Side-chain swaps in a minibinder against pyrrolidone-carboxylate peptidase

The target is pyrrolidone-carboxylate peptidase from Pyrococcus horikoshii.

Target sequence: MKILLTGFEPFGGDDKNPTMDIVEALSERIPEVVGEILPVSFKRAREKLLKVLDDVRPDITINLGLAPGRTHISVERVAVNMIDARIPDNDGEQPKDEPIVEGGPAAYFATIPTREIVEEMKKNGIPAVLSYTAGTYLCNFAMYLTLHTSATKGYPKIAGFIHVPYTPDQVLEKKNTPSMSLDLEIKGVEIAIRVAQSALHSSQLR

Starting binder sequence: GYGINFAHDSEEYARRVFAFARETLRAMVKQGMDEPEELLQFLIEFFPEFADPDDPGIEEQVESAARAFLADFLAELARENQ

A model of the two together, with the target as the first chain:
Amino acid sequence: MKILLTGFEPFGGDDKNPTMDIVEALSERIPEVVGEILPVSFKRAREKLLKVLDDVRPDITINLGLAPGRTHISVERVAVNMIDARIPDNDGEQPKDEPIVEGGPAAYFATIPTREIVEEMKKNGIPAVLSYTAGTYLCNFAMYLTLHTSATKGYPKIAGFIHVPYTPDQVLEKKNTPSMSLDLEIKGVEIAIRVAQSALHSSQLR
Amino acid sequence: GYGINFAHDSEEYARRVFAFARETLRAMVKQGMDEPEELLQFLIEFFPEFADPDDPGIEEQVESAARAFLADFLAELARENQ
């Protein structure tokens, strides 16, 4: 069983992105995990994500992103076929009201067991919620492309997106800004991997 | 419509956002994500993506717009199932 776990490089003036640390930690800890960091560039992320998906042909893909200002890990349910960027990407592109895949469906839905993942995180003392939009920037873009590849090519078999909060070191100089320890974020994403592995294994035995 | 100010000052832009939201709600219902609270939560999370982040009234605008839009959507859906 192959698991592709992606994160993002820093963006929006931040000098770090905790998803890079999460990907590094879990790819070292879990032999089945292939870790990749996506650029915050619509063009380069499209090229890299599609190439990595084709090279790895994972059974499971989980994309990770930073959601500044959130208190909880967010397990995303919906990816929408739209780019509407509030800020330029790291290459200076700022698409507005454009489809991710021309002629693609309006939405894809996470195929990892999102409710079970949230419940298992909560049982382990990790604040987590379901979320119904991953935005209209690079995070939603990666989620939609991954699910589109799953639907059209058959890999990954299941996929989803998880947003994580700032870590405490990122908010030292920010006013009234919530954070979650990196250790909790890593544990939460590891739980998501294990629940997704179990769900896929059970469906294959049927 | 619906009392929400989107970032682009264009009736055409607003119309496309609302059309996209309606199409997405239909996909959610078809997928079995059809509880009114789930549909409402999608709209509450989706509409702000298109608003001016500096609009001080946006949170109240979004909730009001989402509830009205959902009511219209559910009424439309009910008529189609008759």
């Amino acid at each position: 069983m192959k698991i592709l776990l992606t994160g993002f490089e820093p963006f929006g003036g931040d000098d770090k992105n905790p998803t890079m640390d999460i990907v590094e930690a879990l790819s070292e800890r879990i032999p089945e995990v292939v870790g990749e960091i996506l650029p915050v560039s619509f063009k380069r992320a499209r090229e890299k994500l599609l190439k990595v998906l084709d090279d790895v042909r994972p059974d499971i893909t989980i994309n990770l992103g930073l959601a500044p200002g959130r208190t909880h890990i967010s397990v995303e349910r919906v990816a929408v076929n739209m780019i509407d960027a509030r800020i330029p990407d790291n290459d200076g592109e700022q698409p507005k009201d454009e489809p991710i895949v021309e002629g693609g469906p309006a939405a894809y839905f996470a195929t990892i067991p999102t409710r079970e993942i949230v419940e298992e995180m909560k049982k382990n003392g990790i604040p987590a919620v379901l979320s119904y939009t991953a935005g209209t920037y690079l995070c939603n873009f990666a989620m939609y492309l991954t699910l589109h590849t799953s639907a059209t090519k058959g890999y990954p078999k299941i996929a989803g997106f998880i947003h994580v909060p700032y870590t405490p070191d990122q908010v030292l100089e920010k006013k009234n800004t919530p954070s979650m320890s990196l250790d909790l974020e890593i544990k939460g994403v590891e739980i998501a991997i294990r629940v997704a592995q179990s769900a896929l294994h059970s469906s294959q035995l049927r | 419509g619906y009392g929400i100010n989107f970032a682009h000052d264009s009736e055409e832009y607003a119309r496309r956002v609302f059309a996209f939201a309606r199409e997405t709600l239909r996909a959610m219902v078809k997928q079995g994500m059809d509880e009114p609270e789930e549909l409402l939560q999608f709209l509450i999370e989706f509409f702000p993506e298109f608003a001016d982040p500096d609009d001080p009234g946006i949170e109240e605008q979004v909730e009001s717009a989402a509830r009205a839009f959902l009511a219209d959507f559910l009424a439309e859906l009910a008529r189609e199932n008759q």

All structures and outcomes here are computed predictions, and none has been measured experimentally.

The first mutant swaps binder alanine 51 to glutamine, and its predicted affinity stands about level with that of the starting design. This loop position hydrogen-bonds to target Arg86 through its backbone, which either residue can supply. The start remains the incumbent, the best design so far, on which each new mutant is built.

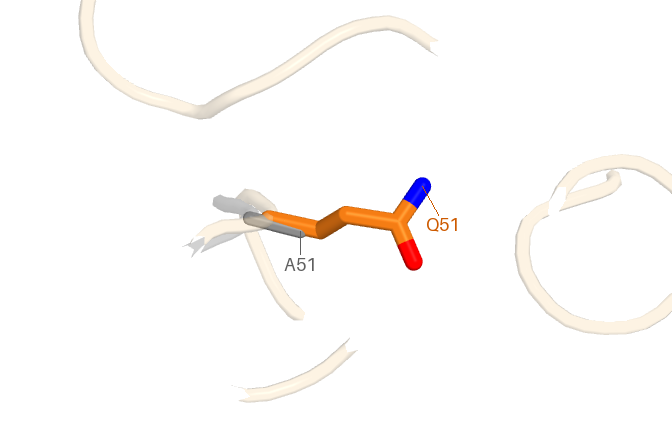
Binder alanine 51 to glutamine, with the old side chain gray and the new one orange; target residues, blue in close-ups, are too distant to appear here. Each close-up shows one of several predicted models, with close polar atoms joined by dashes; some don't hold up in repeat predictions, and the text doesn't count them.

Changing binder tyrosine 13 to asparagine has essentially no computed effect on binding. The shorter side chain, on helix 1, gives up a hydrogen bond to target Asp84 and contact with target Asp97, which also loses its salt bridge to binder Arg16. The contacts do not explain why this costs so little. The incumbent stays.

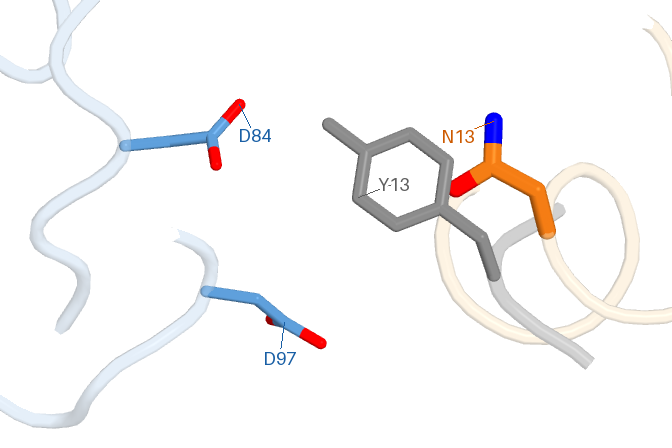
Binder tyrosine 13 to asparagine, with target Asp84 and Asp97.

Per the model, swapping binder threonine 24 to asparagine probably lowers affinity sharply. Both residues only graze the target around Val80, Ala106 and Ala107, but their helix 1 neighbours suffer: binder Phe20 loses target Asn81 and Ala106, and binder Ala27 loses target Phe109. Asparagine, being more polar, may sit badly against this nonpolar patch. The swap is dropped.

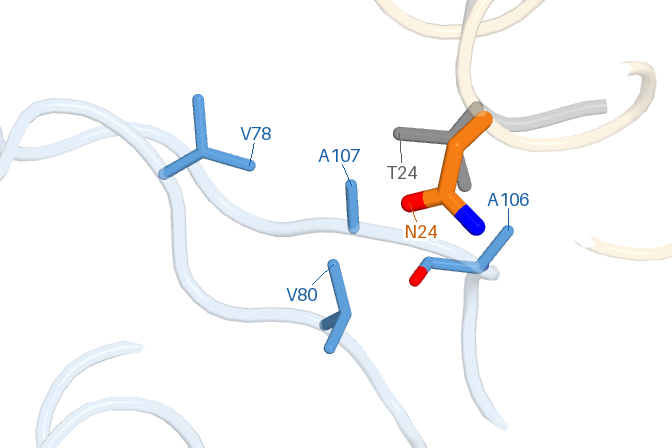
Binder threonine 24 to asparagine, with target Val78, Val80, Ala106 and Ala107.

With binder alanine 7 changed to arginine, predicted affinity stands above the incumbent's. Alanine makes no lasting contact from this loop, whereas arginine forms a salt bridge with target Asp84 and lies against target Arg86. Binder Tyr13 and Arg16 also gain contacts. These gains seem to outweigh the like charge of Arg86 and the loss of its hydrogen bond to binder Ala51. This mutant becomes the incumbent.

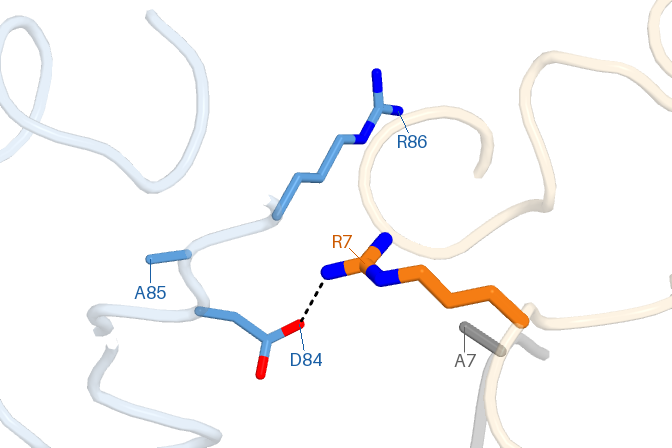
Binder alanine 7 to arginine, with target Asp84, Ala85 and Arg86.

Swapping binder phenylalanine 50 to histidine has an unfavorable modelled effect on binding. From the end of helix 2, phenylalanine rests against target Met82, Asp84 and Thr136, while histidine keeps only Met82. The smaller, more polar ring probably covers this surface less well, and the incumbent is retained.

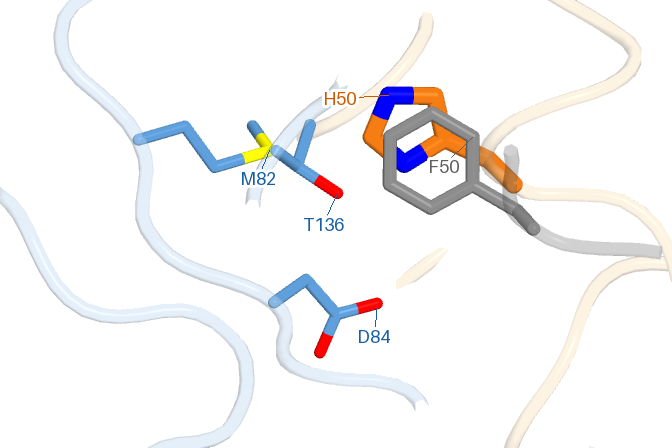
Binder phenylalanine 50 to histidine, with target Met82, Asp84 and Thr136.

The next mutant combines binder glutamine 41 to tyrosine, glutamate 45 to isoleucine and proline 48 to leucine, and the model expects much lower affinity. Along helix 2, position 41 loses target Tyr132, position 45 loses its hydrogen bonds to target Ser131 and the backbone of Tyr132 and Thr133, and position 48 loses its backbone hydrogen bond to target Arg86. No single swap can be blamed, and none is kept.

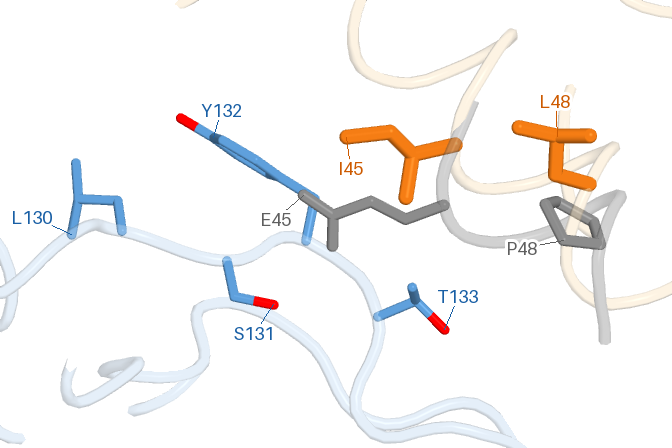
Binder glutamate 45 to isoleucine and proline 48 to leucine, with target Leu130, Ser131, Tyr132 and Thr133.

After binder glutamate 38 is swapped to tyrosine, computed affinity stands about level with the incumbent's. This helix 2 glutamate forms salt bridges with target Arg77 and Arg115. Tyrosine forfeits them but hydrogen-bonds to Arg115 and still leans on target Tyr132, which may compensate. The incumbent keeps glutamate.

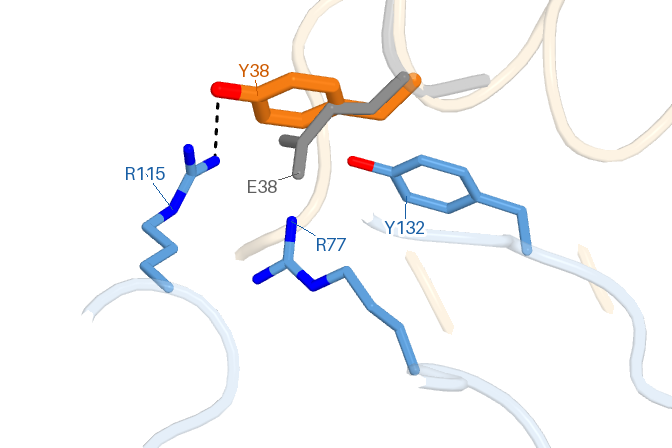
Binder glutamate 38 to tyrosine, with target Arg77, Arg115 and Tyr132.

For binder glutamate 45 to alanine, the predicted effect on binding is unfavorable. Alanine still touches target Tyr132 and Thr133, but its methyl group cannot hydrogen-bond to their backbone or to target Ser131. Losing both the bonds and most of the side chain's bulk is the likely cost, and the swap is set aside.

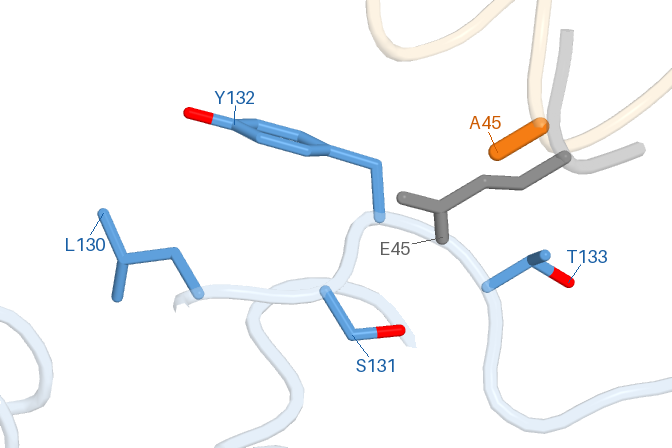
Binder glutamate 45 to alanine, with target Leu130, Ser131, Tyr132 and Thr133.

According to the model, changing binder glutamate 45 to methionine probably leaves affinity about the same. Methionine also lacks those hydrogen bonds and keeps contact only with target Thr133, while binder Met33, Phe42 and Phe46 gain contacts and Phe50 loses some. Compared with alanine, this suggests that a long, flexible side chain can make up for the missing bonds. The incumbent is unchanged.

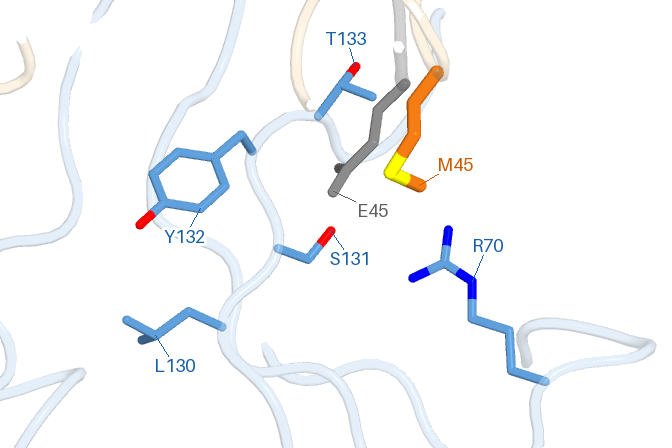
Binder glutamate 45 to methionine, with target Arg70 and Leu130 through Thr133.

Expected affinity after swapping binder proline 48 to alanine is roughly level with the incumbent's. The hydrogen bond to target Arg86 comes from the binder backbone and survives, so the proline ring appears dispensable. The swap is not carried forward.

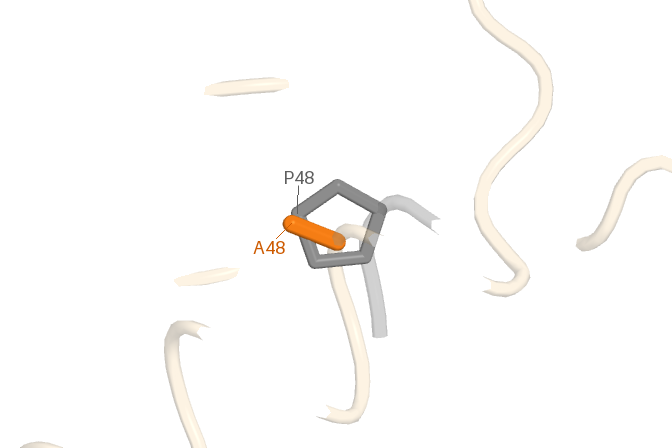
Binder proline 48 to alanine, with no target residue near enough to show.

Changing binder glutamine 31 to histidine has a favorable computed effect on binding. Both residues meet target Phe109 from the end of helix 1. A flat imidazole may suit that aromatic ring better than a flexible amide does, though the contacts alone do not explain the gain. This mutant becomes the incumbent, carrying Arg7 and His31.

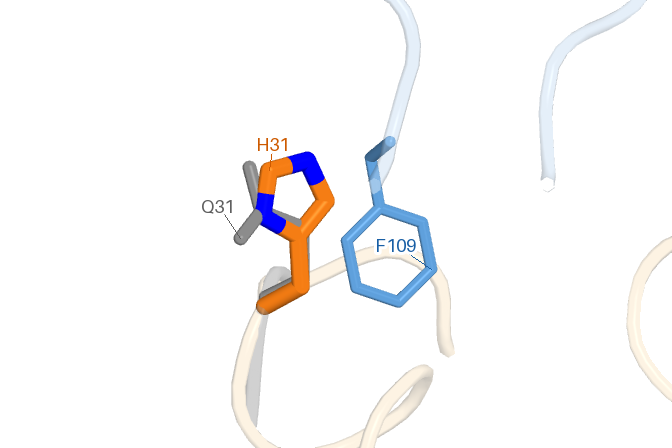
Binder glutamine 31 to histidine, with target Phe109.

Together, binder histidine 8 to tyrosine, proline 48 to alanine and alanine 68 to glutamate probably do little to modelled affinity. Either ring at loop position 8 lies against target Lys96, position 48 keeps its backbone bond to target Arg86, and position 68, on helix 3, has no lasting target partner either way. The incumbent stays.

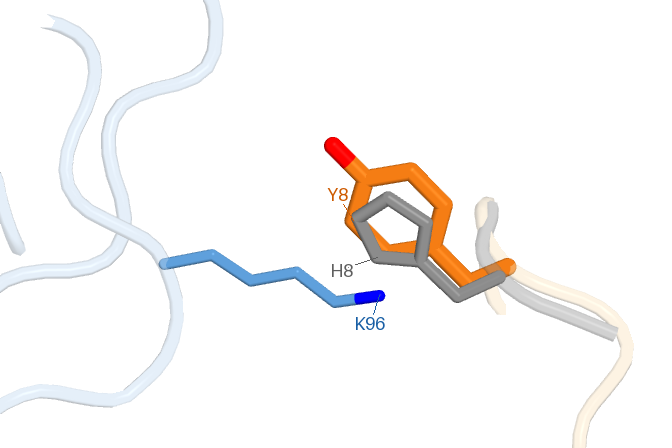
Binder histidine 8 to tyrosine, with target Lys96.

With binder threonine 24 to valine, phenylalanine 50 to leucine and aspartate 55 to alanine, predicted affinity stands slightly above the incumbent's. Valine replaces threonine's hydroxyl with a methyl and settles against target Val80 and Ala106. Leucine keeps target Met82 and Asp84 but loses Thr136, and loop position 55 stays out of steady contact. A nonpolar preference at position 24 would fit the asparagine result, but no swap is isolated here. All three pass into the new incumbent.

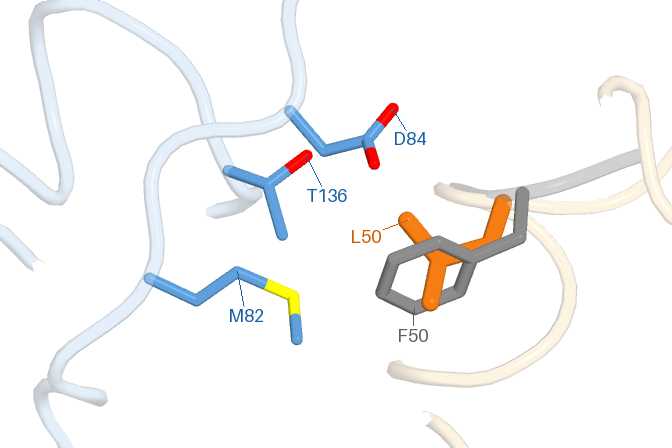
Binder phenylalanine 50 to leucine, with target Met82, Asp84 and Thr136.

Swapping binder proline 53 to glutamine has a negligible predicted effect on binding. In the incumbent this loop proline has no stable target contact, and glutamine only brushes target Arg86, probably too lightly to matter. Proline is retained.

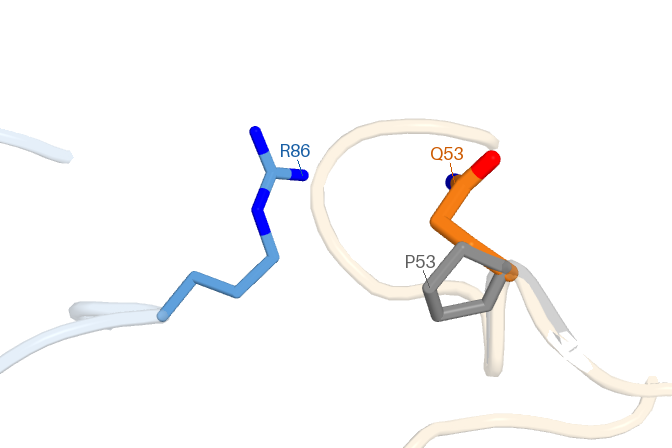
Binder proline 53 to glutamine, with target Arg86.

Per the model, changing binder glutamate 49 to serine probably makes little difference to affinity. Glutamate rests against target Gly135 from helix 2, while serine merely skims target Arg86, Gly135 and Thr136. The longer side chain apparently contributes little, and the incumbent holds.

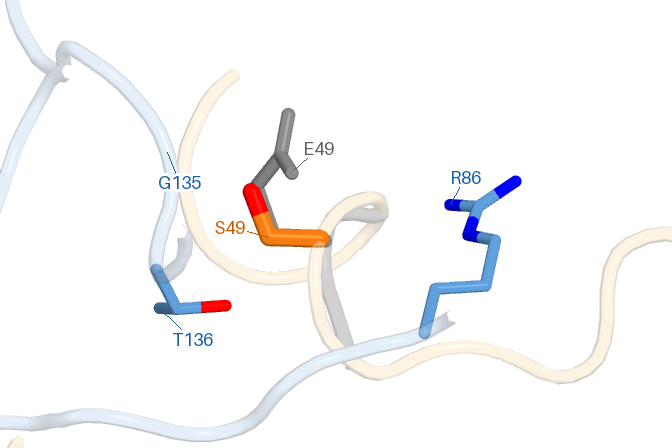
Binder glutamate 49 to serine, with target Arg86, Gly135 and Thr136.

The best design overall carries alanine 7 to arginine, threonine 24 to valine, glutamine 31 to histidine, phenylalanine 50 to leucine and aspartate 55 to alanine. It is predicted to bind far better than the start, with a confidently modelled interface.

Final binder sequence: GYGINFRHDSEEYARRVFAFAREVLRAMVKHGMDEPEELLQFLIEFFPELADPDAPGIEEQVESAARAFLADFLAELARENQ

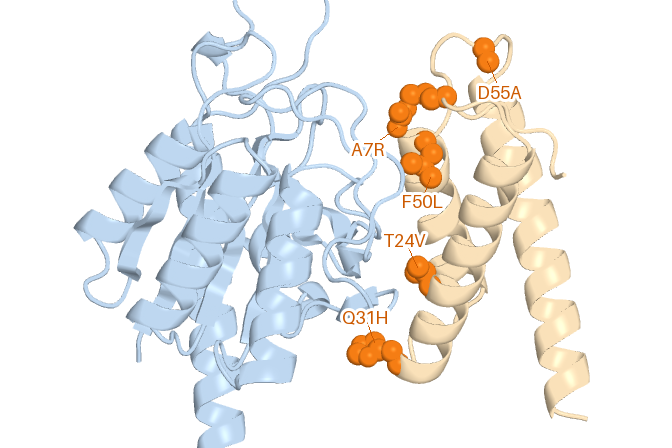
The whole final complex, with the target pale blue, the binder pale orange and side chains that differ from the start as orange spheres.

The predictions favor a binder that lays two helices across this target. On helix 1, binder Phe20 and Val24 cover target Val80 and Ala106, while binder Ala27, Met28 and His31 gather at target Phe109, where histidine is preferred to glutamine. On helix 2, binder Phe42, Phe46 and Leu50 offer nonpolar side chains to the surface spanning target Tyr132, Val80 and Met82, and phenylalanine also serves at position 50.

Around that core, the predictions favor arginine at binder position 7, within reach of target Asp84, and a long side chain, glutamate or methionine, at position 45 beside target Thr133. Binder positions 13, 38, 48, 49, 51 and 53 tolerate the single swaps tried. The choices to avoid, as modelled, are asparagine at 24, histidine at 50, alanine at 45, and the combination of tyrosine at 41, isoleucine at 45 and leucine at 48.